The target was a YolD-like family protein from Bacillaceae, possibly a single domain of it. Its binding site combined a helical surface, bearing both acidic and hydrophobic side chains, with a neighboring strand and loops.

Target sequence: MTQDRMGRGIIKWQPFASIPQQFKGIAEIIDNQKKVPHPILNDDEQERINYILVEAVERKNDVSLVYWVKGSIETAIGKIKKVDGINASINFVDKYDSIRTISMISIVDVISII

The starting design was a 73-residue helical minibinder: SRDVAILKLAILQQKLRRRVRRQLAAGGFEMDAEARRLIEEILRFVRENPTAELRRIARVFFRSLAEEVARNQ

Computed backbone of the complex, before any changes:
Amino acid sequence: MTQDRMGRGIIKWQPFASIPQQFKGIAEIIDNQKKVPHPILNDDEQERINYILVEAVERKNDVSLVYWVKGSIETAIGKIKKVDGINASINFVDKYDSIRTISMISIVDVISII
Amino acid sequence: SRDVAILKLAILQQKLRRRVRRQLAAGGFEMDAEARRLIEEILRFVRENPTAELRRIARVFFRSLAEEVARNQ
Repeated sequence: MTQDRMGRGIIKWQPFASIPQQFKGIAEIIDNQKKVPHPILNDDEQERINYILVEAVERKNDVSLVYWVKGSIETAIGKIKKVDGINASINFVDKYDSIRTISMISIVDVISII
Repeated sequence: SRDVAILKLAILQQKLRRRVRRQLAAGGFEMDAEARRLIEEILRFVRENPTAELRRIARVFFRSLAEEVARNQ
């Protein structure tokens, strides 16, 4: 506890040690106000999406993929490169060769681009 | 192809995991007829596609699912 590691810094951690955490907490509250919950897909929507995903892996066609991540809905256009069965995720590669790992449960819509 | 088979297995696993999670949220998992059917479908898929990789994926899945049920029941 004492000064053995930080002999010259004791004073600066008292009231200000909590202030950065308070600002981070406020920023999180503001960010959470913008977030949307993870969409719940019904069984028919899930089956349609699953069918398109299987086709996209077989035919290697481009798809428009809509997925939820950390409270936001994102859209990407590209190809499914690899499937990870352990993590139930796909590696998605856009036209700029940027790779994203997307969990299957996060996918909320997919559209084939032929 | 390899990735298609993995994806098809993942889809079956997703269906079972969704059912288990819905039951856990409602107060506890029960091995009902639908859960048994999905388990049998997964086992049949692995039997019909007998690669070491698919067997490992299925084994890991059932271990993970068992742990999830034990934690939440």

All structures and binding effects described here were computed rather than measured, so they may be mistaken.

The binder lay against the site mainly through helix 1, while helix 3 touched the target's loop at Gly85 and Ile86. Each mutant of the binder was built on, and compared with, the best design up to that point, called the reference.

The first mutant combined Val4→Asn and Arg18→Asn in helix 1. Val4 had rested on the target's Val57 and Glu58, while Arg18 had formed a salt bridge with target Asp43 and hydrogen bonds to Gln46 and the Leu41 backbone. The pair underperformed badly in silico, and no reliable bound arrangement emerged. Asparagine is more polar than valine and lacks arginine's reach and charge, so either mutation could have been responsible.

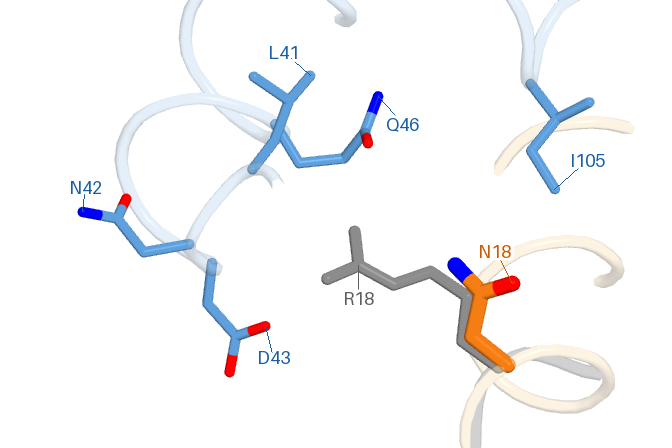
Arg18→Asn, laid onto the reference pose near target Leu41, Asp43 and Gln46, with the old side chain gray, the new one orange and target residues blue. Only one of the repeated predictions is pictured each time, with dashes for its possible hydrogen bonds; the description keeps to bonds found in a majority of the models.

Lys15→Arg changed a helix 1 residue that formed a salt bridge with the target's Glu47. The modelled interaction became much stronger, and this mutant became the reference. Arg15 kept the same partner, so the gain may reflect geometry: arginine's flat guanidinium group can engage both oxygens of a carboxylate.

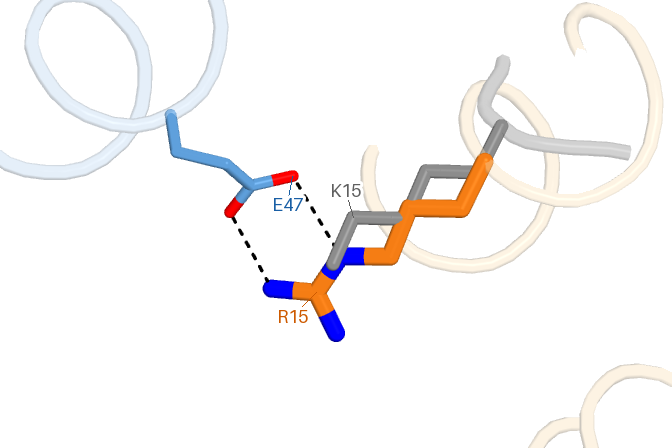
Lys15→Arg beside the target's Glu47.

Ile11→Tyr replaced a helix 1 side chain that lay against target Asn50. The result was far inferior by the score. Tyrosine touched the target's Gln46, Glu47 and Asn50, and binder residues 2, 4 and 7 gained contacts. However, the binder's Arg15 lost its salt bridge, and its Gln14 lost both packing against target Gln46 and a hydrogen bond to target Asn50. The ring probably crowded out these polar interactions.

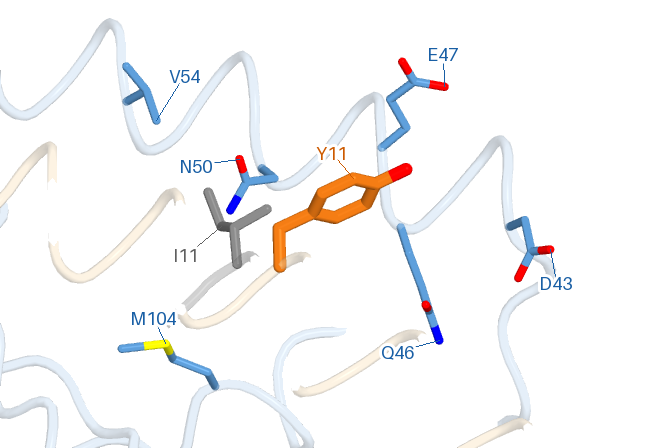
Ile11→Tyr among target residues including Gln46, Glu47 and Asn50.

Near the start of helix 1, Asp3→Tyr altered a residue that leaned on target Val83 and hydrogen-bonded to its backbone. This was computed to be highly unfavorable, and the binder could not be placed with confidence. The contacts left the cause unresolved, though tyrosine's particular shape may have fitted poorly beside the strand.

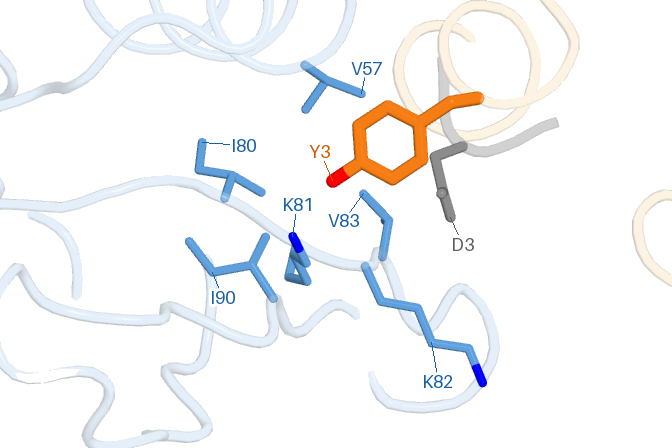
Asp3→Tyr, laid onto the reference pose near target Val57, Lys81, Lys82 and Val83.

Arg2→Glu was paired with Arg15→Lys. In helix 1, Arg2 had sat close to the like-charged target Lys82, and Arg15 had paired with target Glu47. Together the mutations greatly weakened the modelled interaction. Glu2 found no lasting partner, Lys15 retained the salt bridge, and the binder's Asp3 gained one with target Lys82, but binder Gln14 let go of target Gln46 and Asn50. Given the earlier result at position 15, the return to lysine probably contributed, while the effect of Glu2 could not be separated.

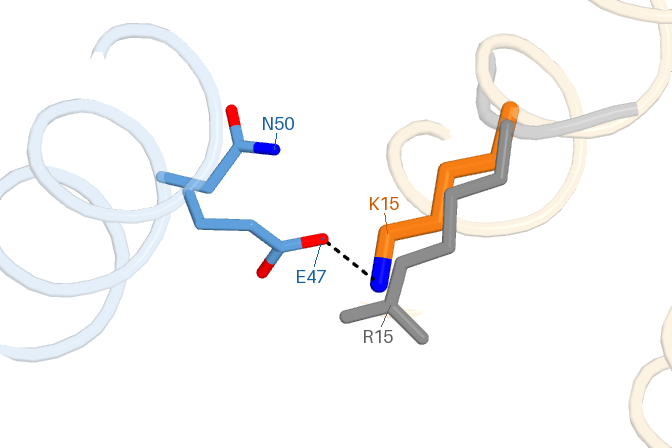
Arg15→Lys with the target's Glu47 and Asn50.

Ile6→Met changed another helix 1 residue in contact with target Val83. In silico, the mutant underperformed by a wide margin, with no trustworthy pose. Methionine is also hydrophobic, but its flexible, unbranched chain may have been a poor substitute for isoleucine's compact shape.

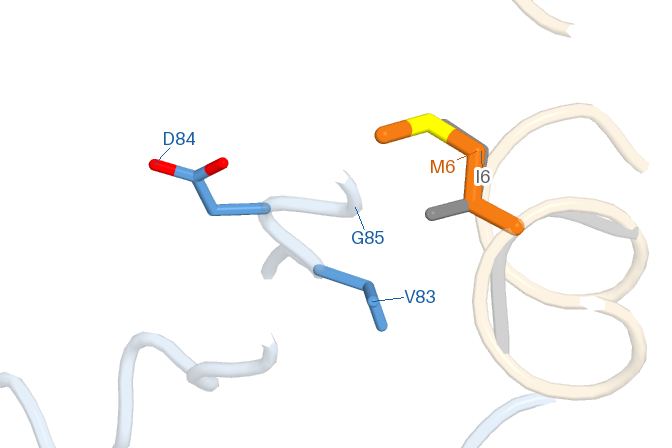
Ile6→Met near the target's Val83, Asp84 and Gly85.

In helix 3, Ile57→Trp replaced a residue nestled against the target's Gly85 and Ile86. By the score it was greatly inferior, and its position on the target was uncertain. A plausible reason is that the indole ring was too large for the space beside this loop.

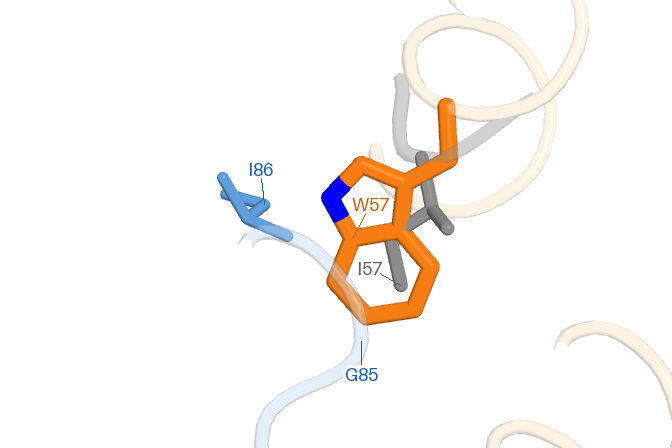
Ile57→Trp beside the target's Gly85 and Ile86.

Another mutant joined Ile57→Trp, at that same loop contact, with Arg22→Tyr in helix 1. In the reference, Arg22 formed a salt bridge with target Asp43. The combination was computed to be strongly unfavorable and gave no dependable complex. Tryptophan alone had already caused a large drop, so the cost of losing Arg22 remained unknown.

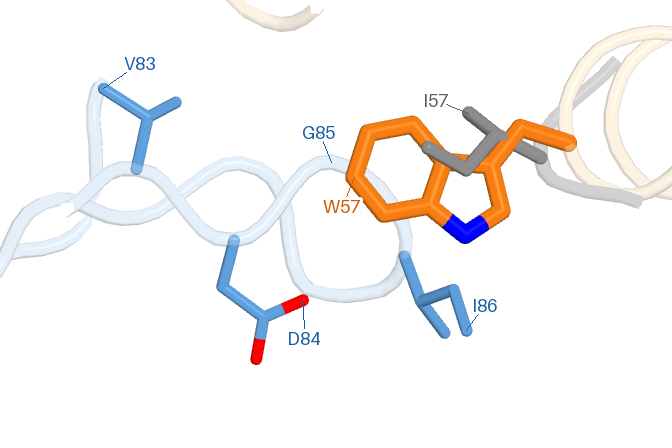
Ile57→Trp in the double mutant, with target Val83, Asp84, Gly85 and Ile86.

Lys8→Arg and Arg21→Lys exchanged basic residues along helix 1, where Lys8 had lain against target Val54 and Arg21 had only grazed target Ile105. The modelled interaction got weaker. Arg8 merely brushed the target's Val54 and Glu58, and Lys21 made no consistent contact. Lysine's hydrocarbon stem may have suited the valine better, although the two mutations were not tested apart.

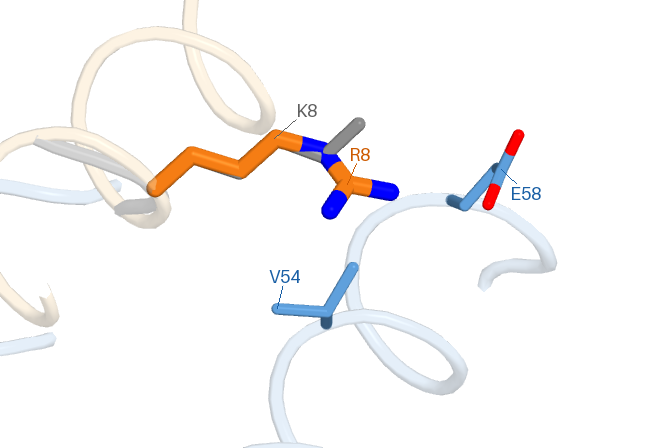
Lys8→Arg near the target's Val54 and Glu58.

Lys8→His changed only the residue resting on target Val54. This mutant underperformed the reference in silico. Histidine still packed against the valine, so the contacts did not explain the decline. Lysine's combination of a flexible stem and a positive charge may have mattered near this acidic helix.

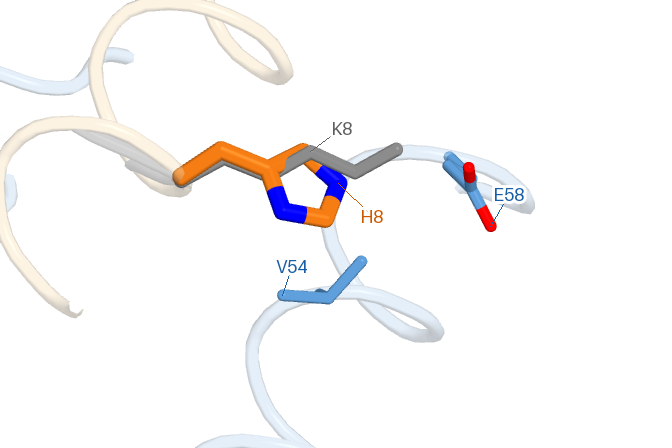
Lys8→His near the target's Val54 and Glu58.

Arg19→Tyr in helix 1 came with Glu40→Arg in helix 2, and neither original residue had a steady contact with the target. The pair was superior by the score, and both mutations were carried forward alongside Arg15. The new side chains also stayed clear of the target. An effect on the binder's own structure or charge distribution was possible, but neither mutation could be credited alone.

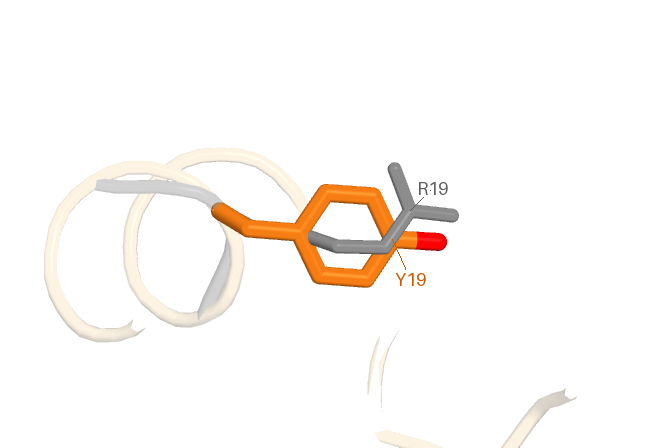
Arg19→Tyr, with no target residue close enough to be drawn.

Arg21→Val shortened the helix 1 side chain that skimmed target Ile105. The modelled interaction was essentially unchanged, and the reference kept arginine. Valine made no persistent contact, suggesting that the glancing touch had contributed little.

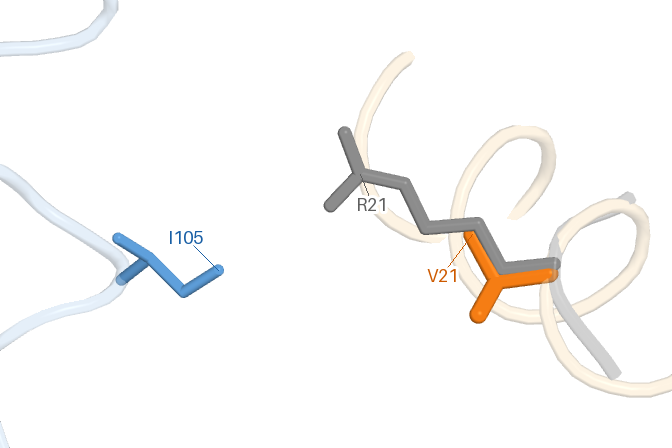
Arg21→Val with the target's Ile105.

Leu7→Ile altered the helix 1 residue seated in a hydrophobic patch formed by the target's Leu53, Val54, Val57, Val83 and Met104. Mutant and reference performed about equally in silico, so leucine stayed. Isoleucine reached the same residues, and the patch apparently accepted either branching pattern in a nonpolar side chain of this size.

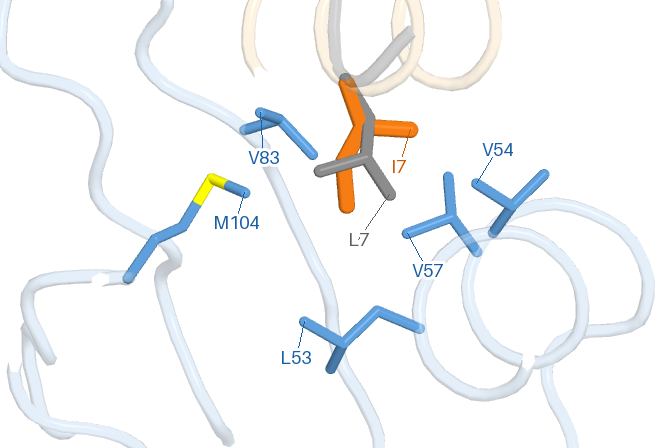
Leu7→Ile among the target's Leu53, Val54, Val57, Val83 and Met104.

Arg18→Leu replaced the residue that paired with target Asp43, hydrogen-bonded to the target's Leu41 backbone and, in this reference, lay against its Gln46. The modelled interaction became far weaker. Leu18 had no stable contact, binder Asp3 lost its hydrogen bond to target Val83, and binder Gln14 lost its contacts with target Gln46 and Asn50. Losses so far along helix 1 suggested that arginine's long, charged side chain helped hold the whole helix in place.

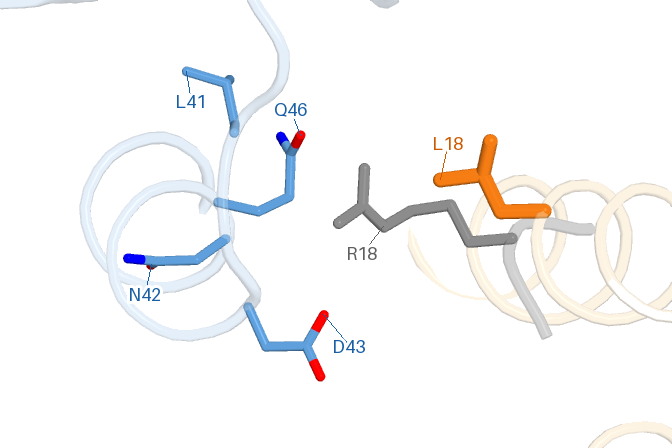
Arg18→Leu near the target's Leu41, Asn42, Asp43 and Gln46.

Leu43→Asn put a polar side chain in the binder's helix 2, where leucine had made no regular contact with the target. It was computed to be highly favorable, and the mutant became the reference. The binder's Asn43 did not engage the target either, so the contacts offered no explanation. It may have altered how the binder's helices settled together.

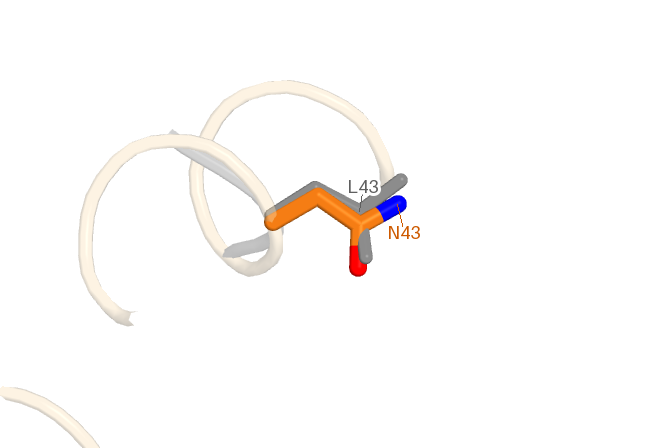
Leu43→Asn in the binder, with no target residue near enough to appear.

Asp3→Trp replaced the residue that touched target Val83 and hydrogen-bonded to its backbone. By the score the mutant was about level with the reference, which retained aspartate. The pose shifted, and tryptophan lay against the target's Lys82 and Val83 without the hydrogen bond. New packing may have offset that loss, so neither bulk nor the missing bond alone seemed to explain the earlier tyrosine result, although that mutant had been built on a different reference.

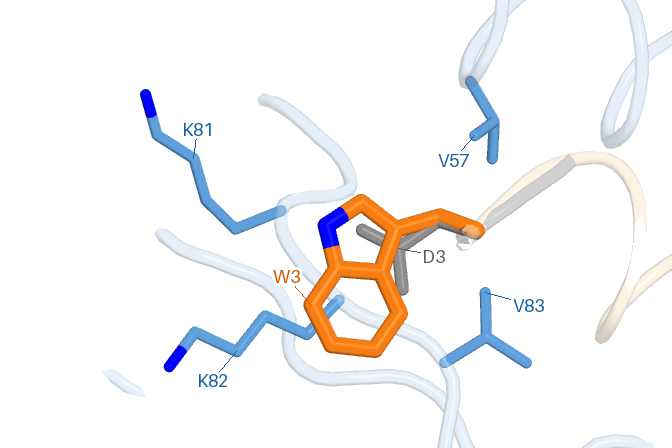
Asp3→Trp, with the old binder laid onto the new pose near target Val57, Lys81, Lys82 and Val83.

The best design overall carried Lys15→Arg, Arg19→Tyr, Glu40→Arg and Leu43→Asn. It far outperformed the starting design in silico, and its interface was predicted with confidence.

Final sequence: SRDVAILKLAILQQRLRRYVRRQLAAGGFEMDAEARRLIREINRFVRENPTAELRRIARVFFRSLAEEVARNQ

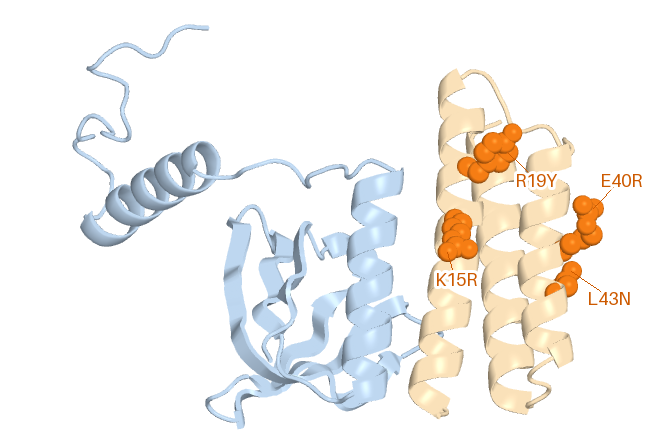
The whole final complex, with the target pale blue, the binder pale orange and side chains that differ from the start as orange spheres.

Taken together, the predictions favored a binder whose helix 1 matched the target's hydrophobic patch along one stretch and its acidic residues along the next. The first stretch called for compact aliphatic side chains: leucine or isoleucine at position 7, flanked by Val4 and Ile6, with the stem of Lys8 on target Val54. The second called for arginine at positions 15 and 18, facing target Glu47 and Asp43, with the binder's Arg22 also reaching that aspartate. Between them, the binder's Ile11 and Gln14 met target Asn50, while Ile57 and Val60 of helix 3 covered target Ile86.

The predictions argued against tyrosine at binder positions 3 and 11, methionine at 6, histidine at 8, tryptophan at 57, and shorter, uncharged residues at 18. They tolerated tryptophan at 3 and valine at 21. Away from the interface, they favored keeping the binder's Asn43 and, as a pair, its Tyr19 and Arg40.